Nanobody design against a Burkholderiaceae molecular chaperone

Target chaperone, possibly a single domain: MKCASFRPDWLPPVTAVLAQMGAEISKSNGSGYAQIRCPIHGECNPSLSIHLERGNWRCFACGAAGGDVLELFRRARGLTFAQAARELGAWEGR

Starting nanobody, numbered sequentially like the target: QVQLQESGGGLVQAGGSLRLSCAASRSIDDFEFINWYRQPPGMQRELVATIAGDDWIYYADSVKGRFTISRDRARNTVYLQMNSLKPEDTGVYYCNAEEFNEELHRFEQYWGQGTQVTVSS

The two are predicted to dock like this:
Amino acid sequence: MKCASFRPDWLPPVTAVLAQMGAEISKSNGSGYAQIRCPIHGECNPSLSIHLERGNWRCFACGAAGGDVLELFRRARGLTFAQAARELGAWEGR
Amino acid sequence: QVQLQESGGGLVQAGGSLRLSCAASRSIDDFEFINWYRQPPGMQRELVATIAGDDWIYYADSVKGRFTISRDRARNTVYLQMNSLKPEDTGVYYCNAEEFNEELHRFEQYWGQGTQVTVSS
């Protein structure tokens, strides 16, 4: 309790985080993956694939990858872990 | 266990064509991504093309319009059709399959042994 500040169960769904980032996503075609323009290297073509439930992602153009949408949000915004968790509403306490 | 076996490499003149094949020992529907990489002489391995389980396809800019990735589920094989080949396309071409491991929260990668493609001027 005293040391638990990050609350992963409070993270929004992947689609809500992507909407907060202003990402335009392709339609899912039953695989669970969608494609967005990579917010890390700034390309106009959608080269980043993200799983809309699990949140794992990879940009096929620049090679950046992560295991959840929080990491994508953090890297795209240049934030620390705690800052990103706070902005997504997944931080308990001050 | 996953085994990937590439074939179809060889020596070809510039402007020519080759078709690479990657036969998998397991259903290719088990993988979320199947990739072709190449390693030019003296350079790092680079992504050439990707086909996802939902048929989403990505090409590196250097091969767009010349290369086509496809799959044949009945033959459990992924292909790379390479047209209008250039000397710059010379290298070892690798098939790579990827599966997401939820317990480890990362992709597991499986690699073929590679097939040499040499494009002469």

Every structure here, and every verdict on whether binding rises, falls or holds, is computed rather than measured.

1. Is the effect of E102I/F107W on modelled affinity positive, negative or null? In CDR3, Glu102 forms a salt bridge with the target's Arg54, while Phe107 only grazes its Tyr33 and Asn56. Prediction: Positive, so this design becomes the template. Ile102 still leans on Arg54. Trp107 lies against the target's Asn56, Trp57 and Arg58 and hydrogen-bonds to the backbone of Trp57 and Gly66. Its larger ring, which carries a donor, probably suits these strands.

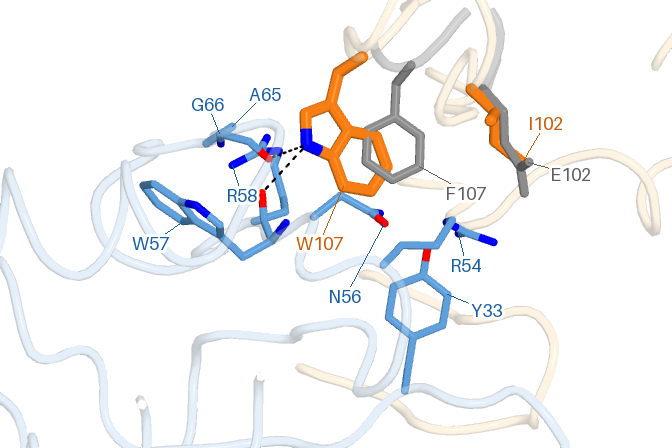
F107W/E102I near the target's Arg54 and Asn56 to Arg58, with old side chains gray, new ones orange and target residues blue. Only one of the repeated predictions is pictured each time, with dashes for its possible hydrogen bonds; some don't hold up in repeat predictions, and the text doesn't count them.

2. Is the binder improved by D54S/Y58W? In CDR2, Asp54 touches the target's Asn29 and hydrogen-bonds to its Ser31; Tyr58 meets its Ser47 and Phe60. Prediction: It appears not; binding worsens greatly. Ser54 hardly reaches its partners and Trp58 keeps only Phe60, so both swaps may loosen the fit.

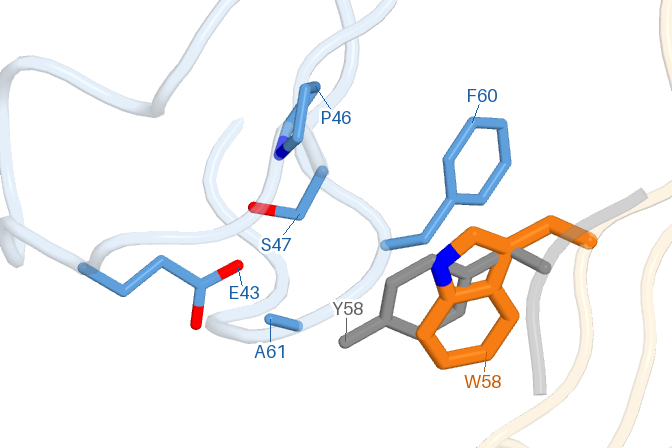
Y58W beside the target's Ser47 and Phe60.

3. Does Y58D/H105Y leave predicted binding increased, decreased or unchanged? Tyr58 rests on the target's Ser47 and Phe60, and CDR3's His105 hydrogen-bonds to its Gly67 backbone and Asp68. Prediction: Decreased. Asp58 sits near the target's Glu43, where like charges probably repel. Tyr105 trades the Asp68 bond for one to the target's Arg54 backbone, and the binder's Glu32 loses its salt bridge.

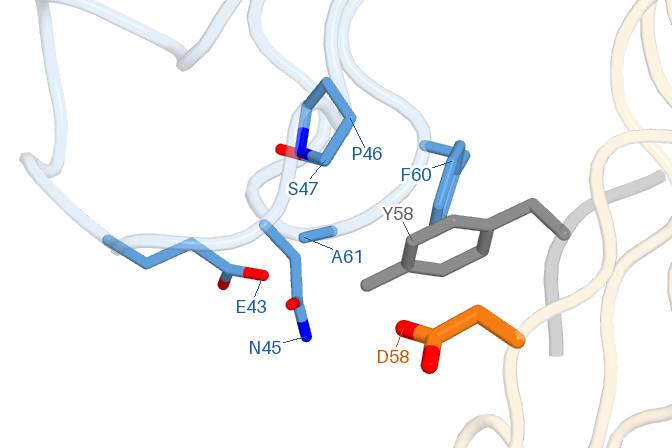
Y58D among the target's Glu43, Ser47 and Phe60.

4. What word describes the modelled consequence of D54N/I102Q? Asp54 bonds to the target's Ser31, and Ile102 lies against its Arg54. Prediction: Decline. Gln102 keeps that contact. Asn54 makes a backbone hydrogen bond to the target's Asn29 but loses the Ser31 bond, perhaps because an amide is a weaker acceptor than a carboxylate.

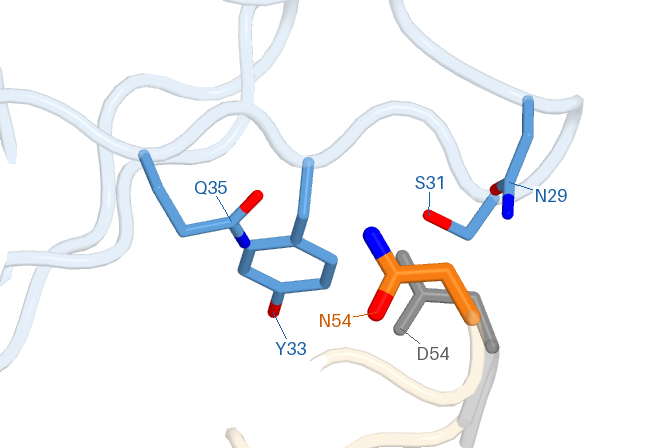
D54N beside the target's Asn29 and Ser31.

5. Is the computed effect of I102V/W107Y positive, negative or null? Ile102 touches the target's Arg54, and Trp107 spans its Asn56 to Arg58. Prediction: Roughly null; the template stays. Val102 scarcely reaches Arg54 and the binder's His105 lets go. Tyr107, however, hydrogen-bonds to the target's Asn56 and covers Trp57, Arg58 and Ala65, suggesting that another polar aromatic can serve here.

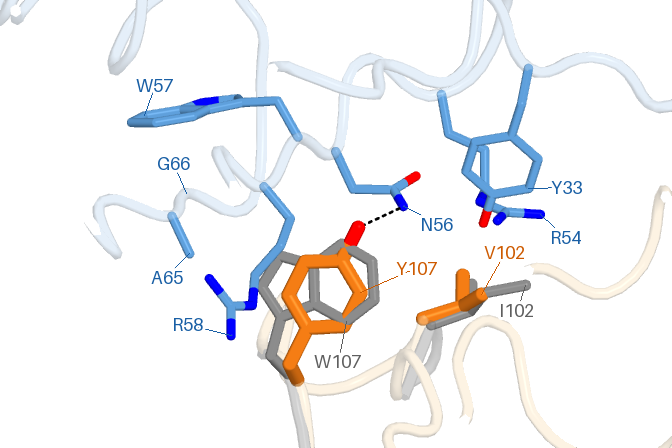
W107Y/I102V with the target's Arg54, Asn56 to Arg58 and Ala65.

6. Does F33Y/W107N improve the binder? CDR1's Phe33 nestles against the target's Tyr33, Ser49 and Phe60, while Trp107 covers its Asn56 to Arg58. Prediction: It appears not; binding falls sharply. The new tyrosine bonds to Ser49 but leaves the target's Tyr33. Asn107 merely brushes Asn56, and the missing ring is a likely cost.

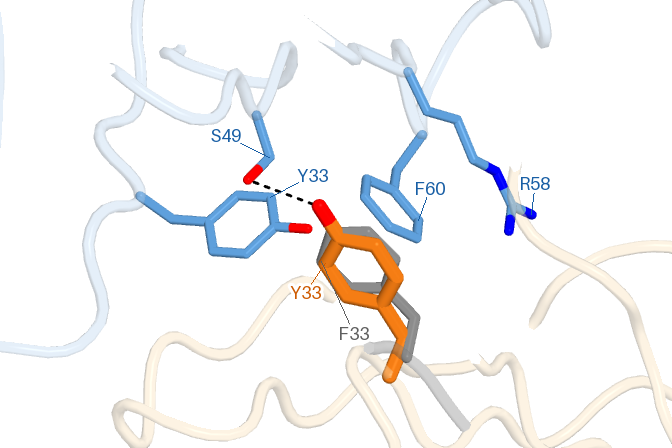
F33Y facing the target's Tyr33, Ser49 and Phe60.

7. With I34M/F100W, is modelled binding increased, decreased or unchanged? CDR1's Ile34 has no lasting target contact, and CDR3's Phe100 touches the target's Asn56 and Gly67. Prediction: Increased, making this the template. Trp100 also reaches the target's Arg54, though the binder's His105 loses its bond to Asp68. The broader ring plausibly helps, but Met34, still out of contact, could act indirectly.

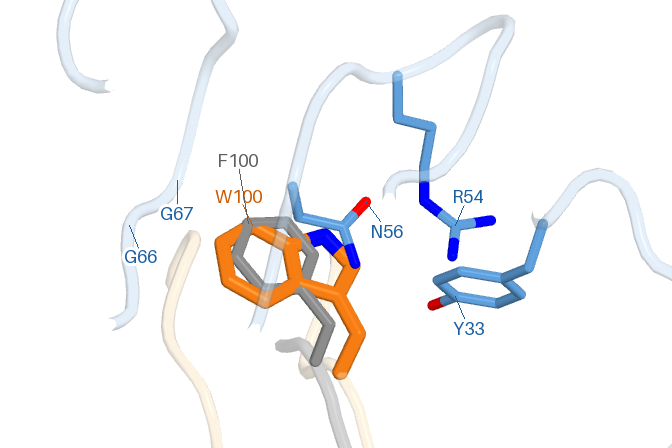
F100W with the target's Arg54, Asn56 and Gly67.

8. How would you sum up the computed consequence of E32I/E98L? CDR1's Glu32 hydrogen-bonds to the target's Tyr33 and pairs with its Arg54; CDR3's Glu98 pairs with its Arg58. Prediction: Steep decline. No reliable binding arrangement emerges. Hydrophobic side chains cannot replace salt bridges, which may be why.

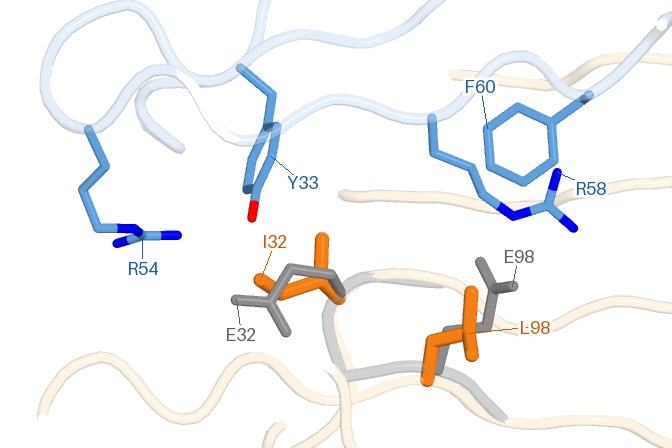
E32I/E98L laid onto the template's pose, near the target's Tyr33, Arg54 and Arg58.

9. Is the effect of D54Y/W107M on predicted affinity positive, negative or null? Asp54 holds the target's Asn29 and Ser31, and Trp107 lies across its Tyr33 and Asn56 to Arg58. Prediction: Negative. Tyr54 keeps a backbone bond with Asn29 and meets the target's Gly30, but abandons Ser31. Met107 makes only glancing contact, so hydrophobicity alone seems insufficient there.

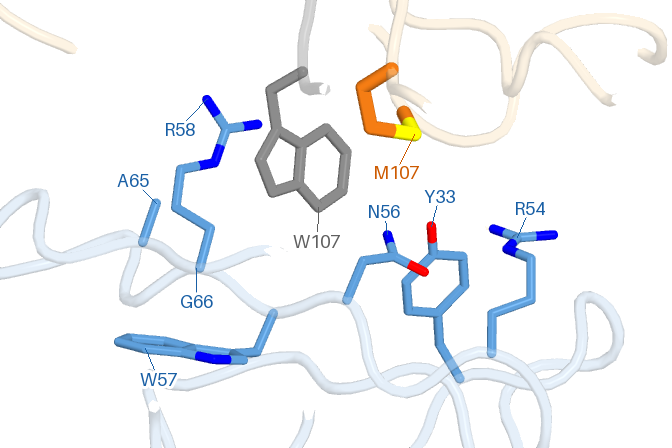
W107M near the target's Tyr33 and Asn56 to Arg58.

10. Is the binder improved by E98D/W107I? Glu98 both rests against and pairs with the target's Arg58, which Trp107 also covers. Prediction: It appears not; binding worsens. The shorter Asp98 keeps the salt bridge without the packing. Ile107 loses tryptophan's backbone bonds and most of its coverage, probably the greater loss.

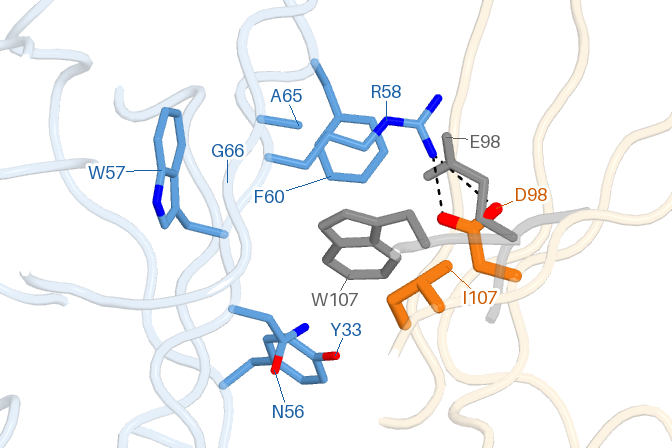
W107I/E98D around the target's Asn56, Trp57 and Arg58.

11. Does E32W/W56S increase, decrease or preserve modelled binding? Glu32 engages the target's Tyr33 and Arg54, and CDR2's Trp56 lies against its Gln35 and Phe60. Prediction: Greatly decreased. The nanobody docks differently, with Trp32 on the target's Asn56 and Ser56 of the binder making no stable contact. Both original anchors are gone, which may explain the move.

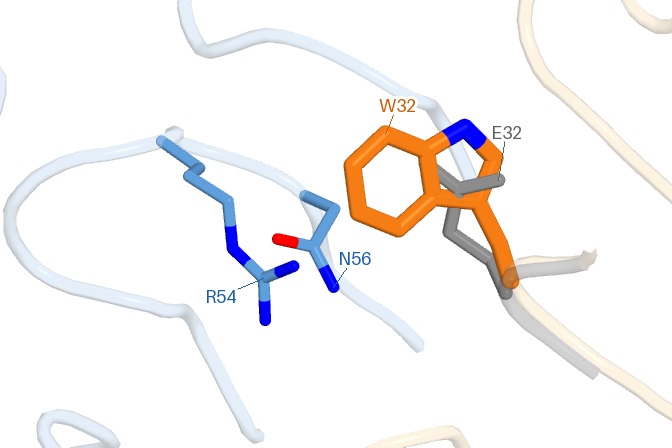
E32W near the target's Arg54 and Asn56, with the template laid onto the new pose.

12. What word describes the computed consequence of D54T/Y58W? Asp54 bonds to the target's Asn29 and Ser31; Tyr58 touches its Ser47 and Phe60. Prediction: Decline. Thr54 touches Ser31 without hydrogen-bonding, and Trp58 again misses Ser47. Every replacement for Asp54 has lost the Ser31 bond, suggesting that it matters.

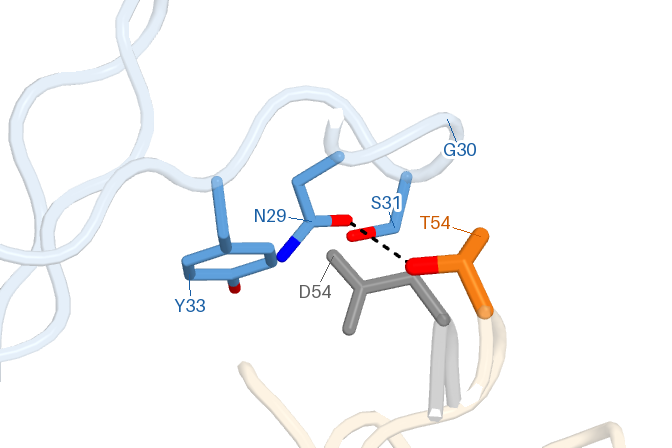
D54T beside the target's Asn29 and Ser31.

13. Is the modelled effect of E32Y/W56K positive, negative or null? Glu32 bonds with the target's Tyr33 and Arg54, while Trp56 covers its Gln35 and Phe60. Prediction: Strongly negative. In an altered pose, Tyr32 touches the target's Tyr33 and Asn56 to Arg58, and Lys56 keeps only Phe60. The new contacts apparently cannot make up for the lost acid and indole ring.

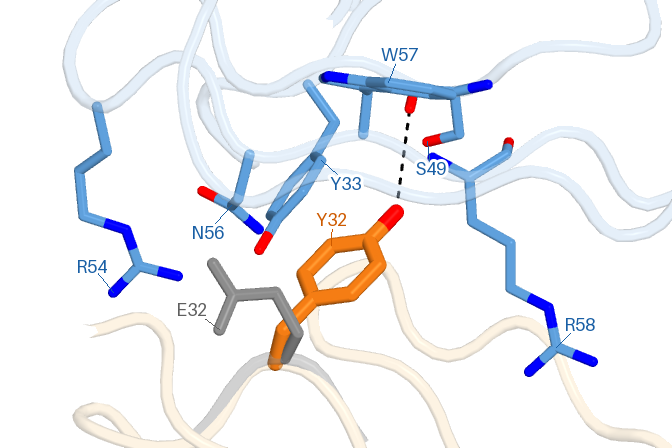
E32Y with the target's Tyr33 and Asn56 to Arg58, the template laid onto the new pose.

14. Does E32D/G53N improve the binder? Glu32 hydrogen-bonds to the target's Tyr33 and pairs with its Arg54; CDR2's Gly53 has no regular partner. Prediction: It appears so, and this becomes the template. Asp32 keeps the Tyr33 bond but drops the salt bridge, and the binder's Phe33 regains contact with that tyrosine. Asn53 stays out of contact. These changes do not clearly explain the gain.

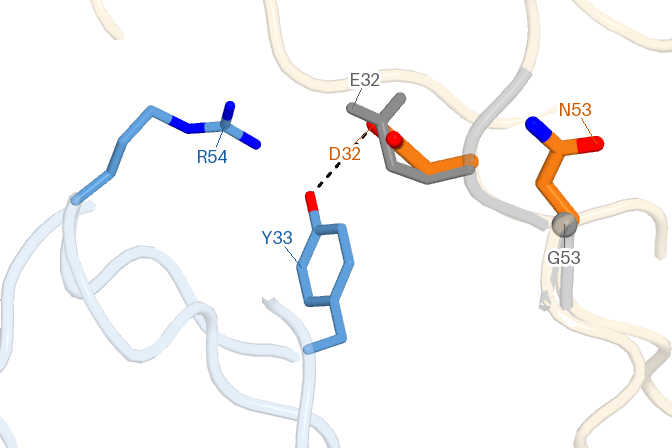
E32D/G53N with the target's Tyr33 and Arg54.

15. After E98A/E103G, is predicted binding increased, decreased or unchanged? Glu98 pairs with the target's Arg58, whereas Glu103, also in CDR3, has no persistent contact. Prediction: Decreased. Neither new residue holds the target, and the binder's Tyr58 slips from the target's Phe60 and Ala61 to its Pro46. The missing salt bridge is the likelier cause.

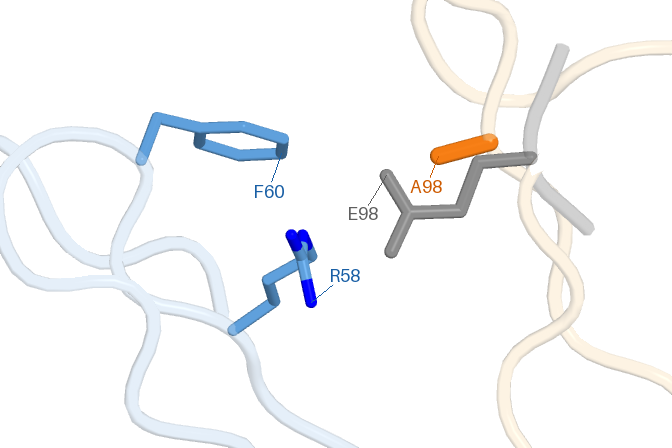
E98A near the target's Arg58 and Phe60.

16. How would you sum up the modelled consequence of F33L/I102F? Phe33 meets the target's Tyr33, Ser49 and Phe60, and Ile102 its Arg54. Prediction: Severe decline. The complex has no trustworthy pose to inspect. Leucine may fill the aromatic patch poorly, or phenylalanine may crowd the arginine.

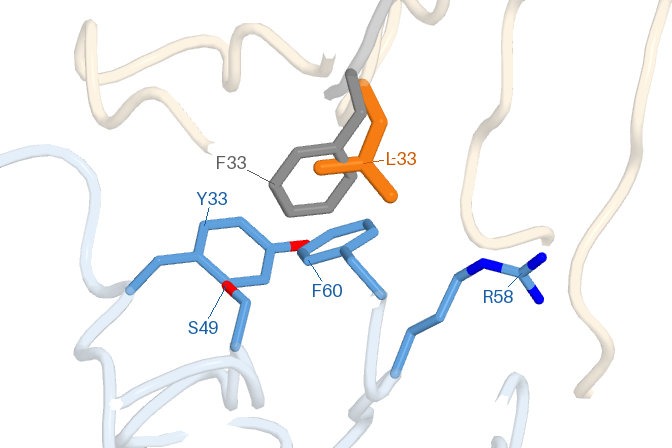
F33L with the target's Tyr33, Ser49 and Phe60.

17. Is the effect of E103G/Q109D on computed affinity positive, negative or null? Glu103 makes no lasting contact, and CDR3's Gln109 just skims the target's Arg58. Prediction: About null; the template stays. Neither replacement engages the target. This tolerance of E103G points toward E98A as the trouble in design 15.

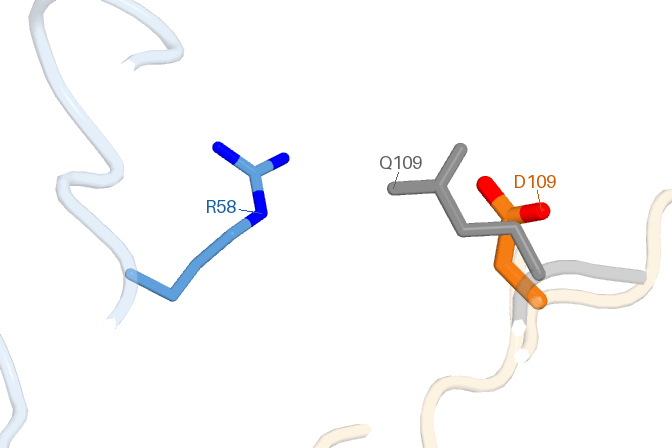
Q109D and the target's Arg58.

18. Is the binder improved by D29S/Q109D? CDR1's Asp29 has no settled target contact, and Gln109 grazes the target's Arg58. Prediction: It appears not; little changes, and the template stays. Ser29 and Asp109 make no stable contacts, so both positions seem peripheral.

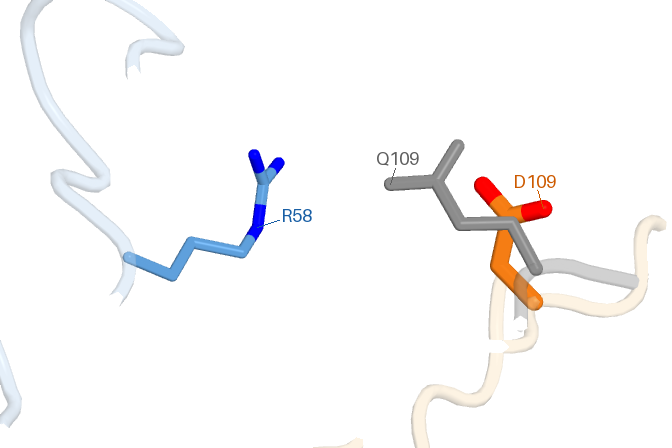
Q109D shown with the target's Arg58.

19. Does E98A/H105N leave modelled binding increased, decreased or unchanged? Glu98 pairs with the target's Arg58, and His105 rests on its Gly67, bonding to the backbone. Prediction: Sharply decreased. No convincing pose is found. Since E98A kept a pose in design 15, losing the histidine probably adds to the damage.

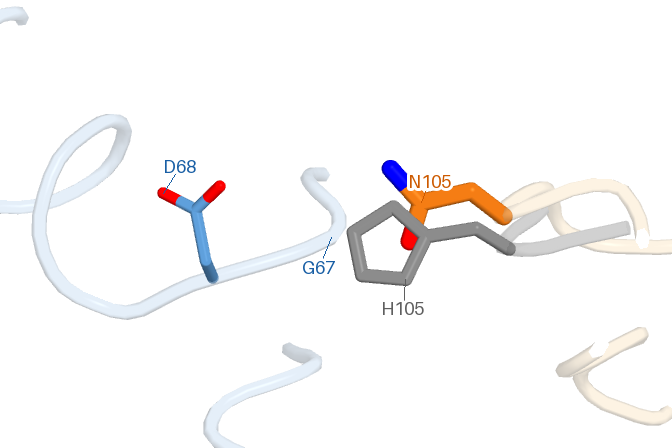
H105N laid onto the template's pose, beside the target's Gly67 and Asp68.

The best overall is design 14, which carries E32D/I34M/G53N/F100W/E102I/F107W. It is predicted to bind far better than the starting nanobody, with a confidently modelled interface.

Final sequence: QVQLQESGGGLVQAGGSLRLSCAASRSIDDFDFMNWYRQPPGMQRELVATIANDDWIYYADSVKGRFTISRDRARNTVYLQMNSLKPEDTGVYYCNAEEWNIELHRWEQYWGQGTQVTVSS

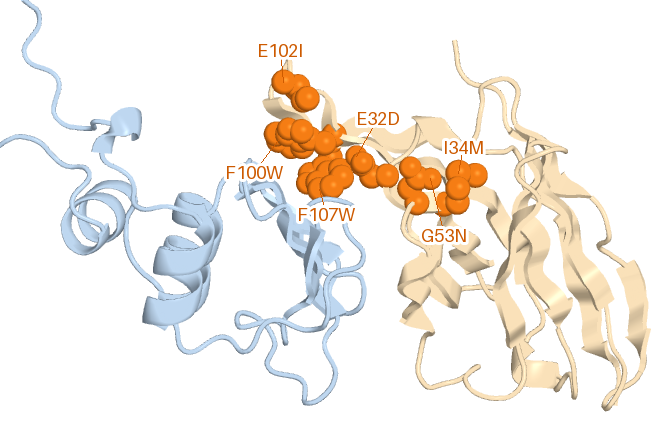
The final complex, with the target pale blue, the binder pale orange and side chains that differ from the start as orange spheres.

What does this target want? Because swaps came in pairs, each position's role is an inference. In CDR3, the predictions favor tryptophan at 107, or possibly tyrosine, to cover and hydrogen-bond to the target's strand from Asn56 to Arg58. They also favor Trp100 and Ile102 against the target's Arg54, His105 on its Gly67, and Glu98 paired with its Arg58.

In CDR1 and CDR2, the predictions favor the binder's aromatic Phe33, Trp56 and Tyr58 around the target's Phe60, where framework Leu47 also rests. They favor aspartate at 32 and 54, accepting hydrogen bonds from the target's Tyr33 and Ser31 respectively. Binder positions 29, 103 and 109 appear tolerant.

The predictions argue against nonaromatic residues at binder position 107, hydrophobic or aromatic ones at 32, giving up the acids at 54 and 98, and trading away the rings at 33 and 56. At 58 they disfavor both a bulkier tryptophan and an acid close to the target's Glu43.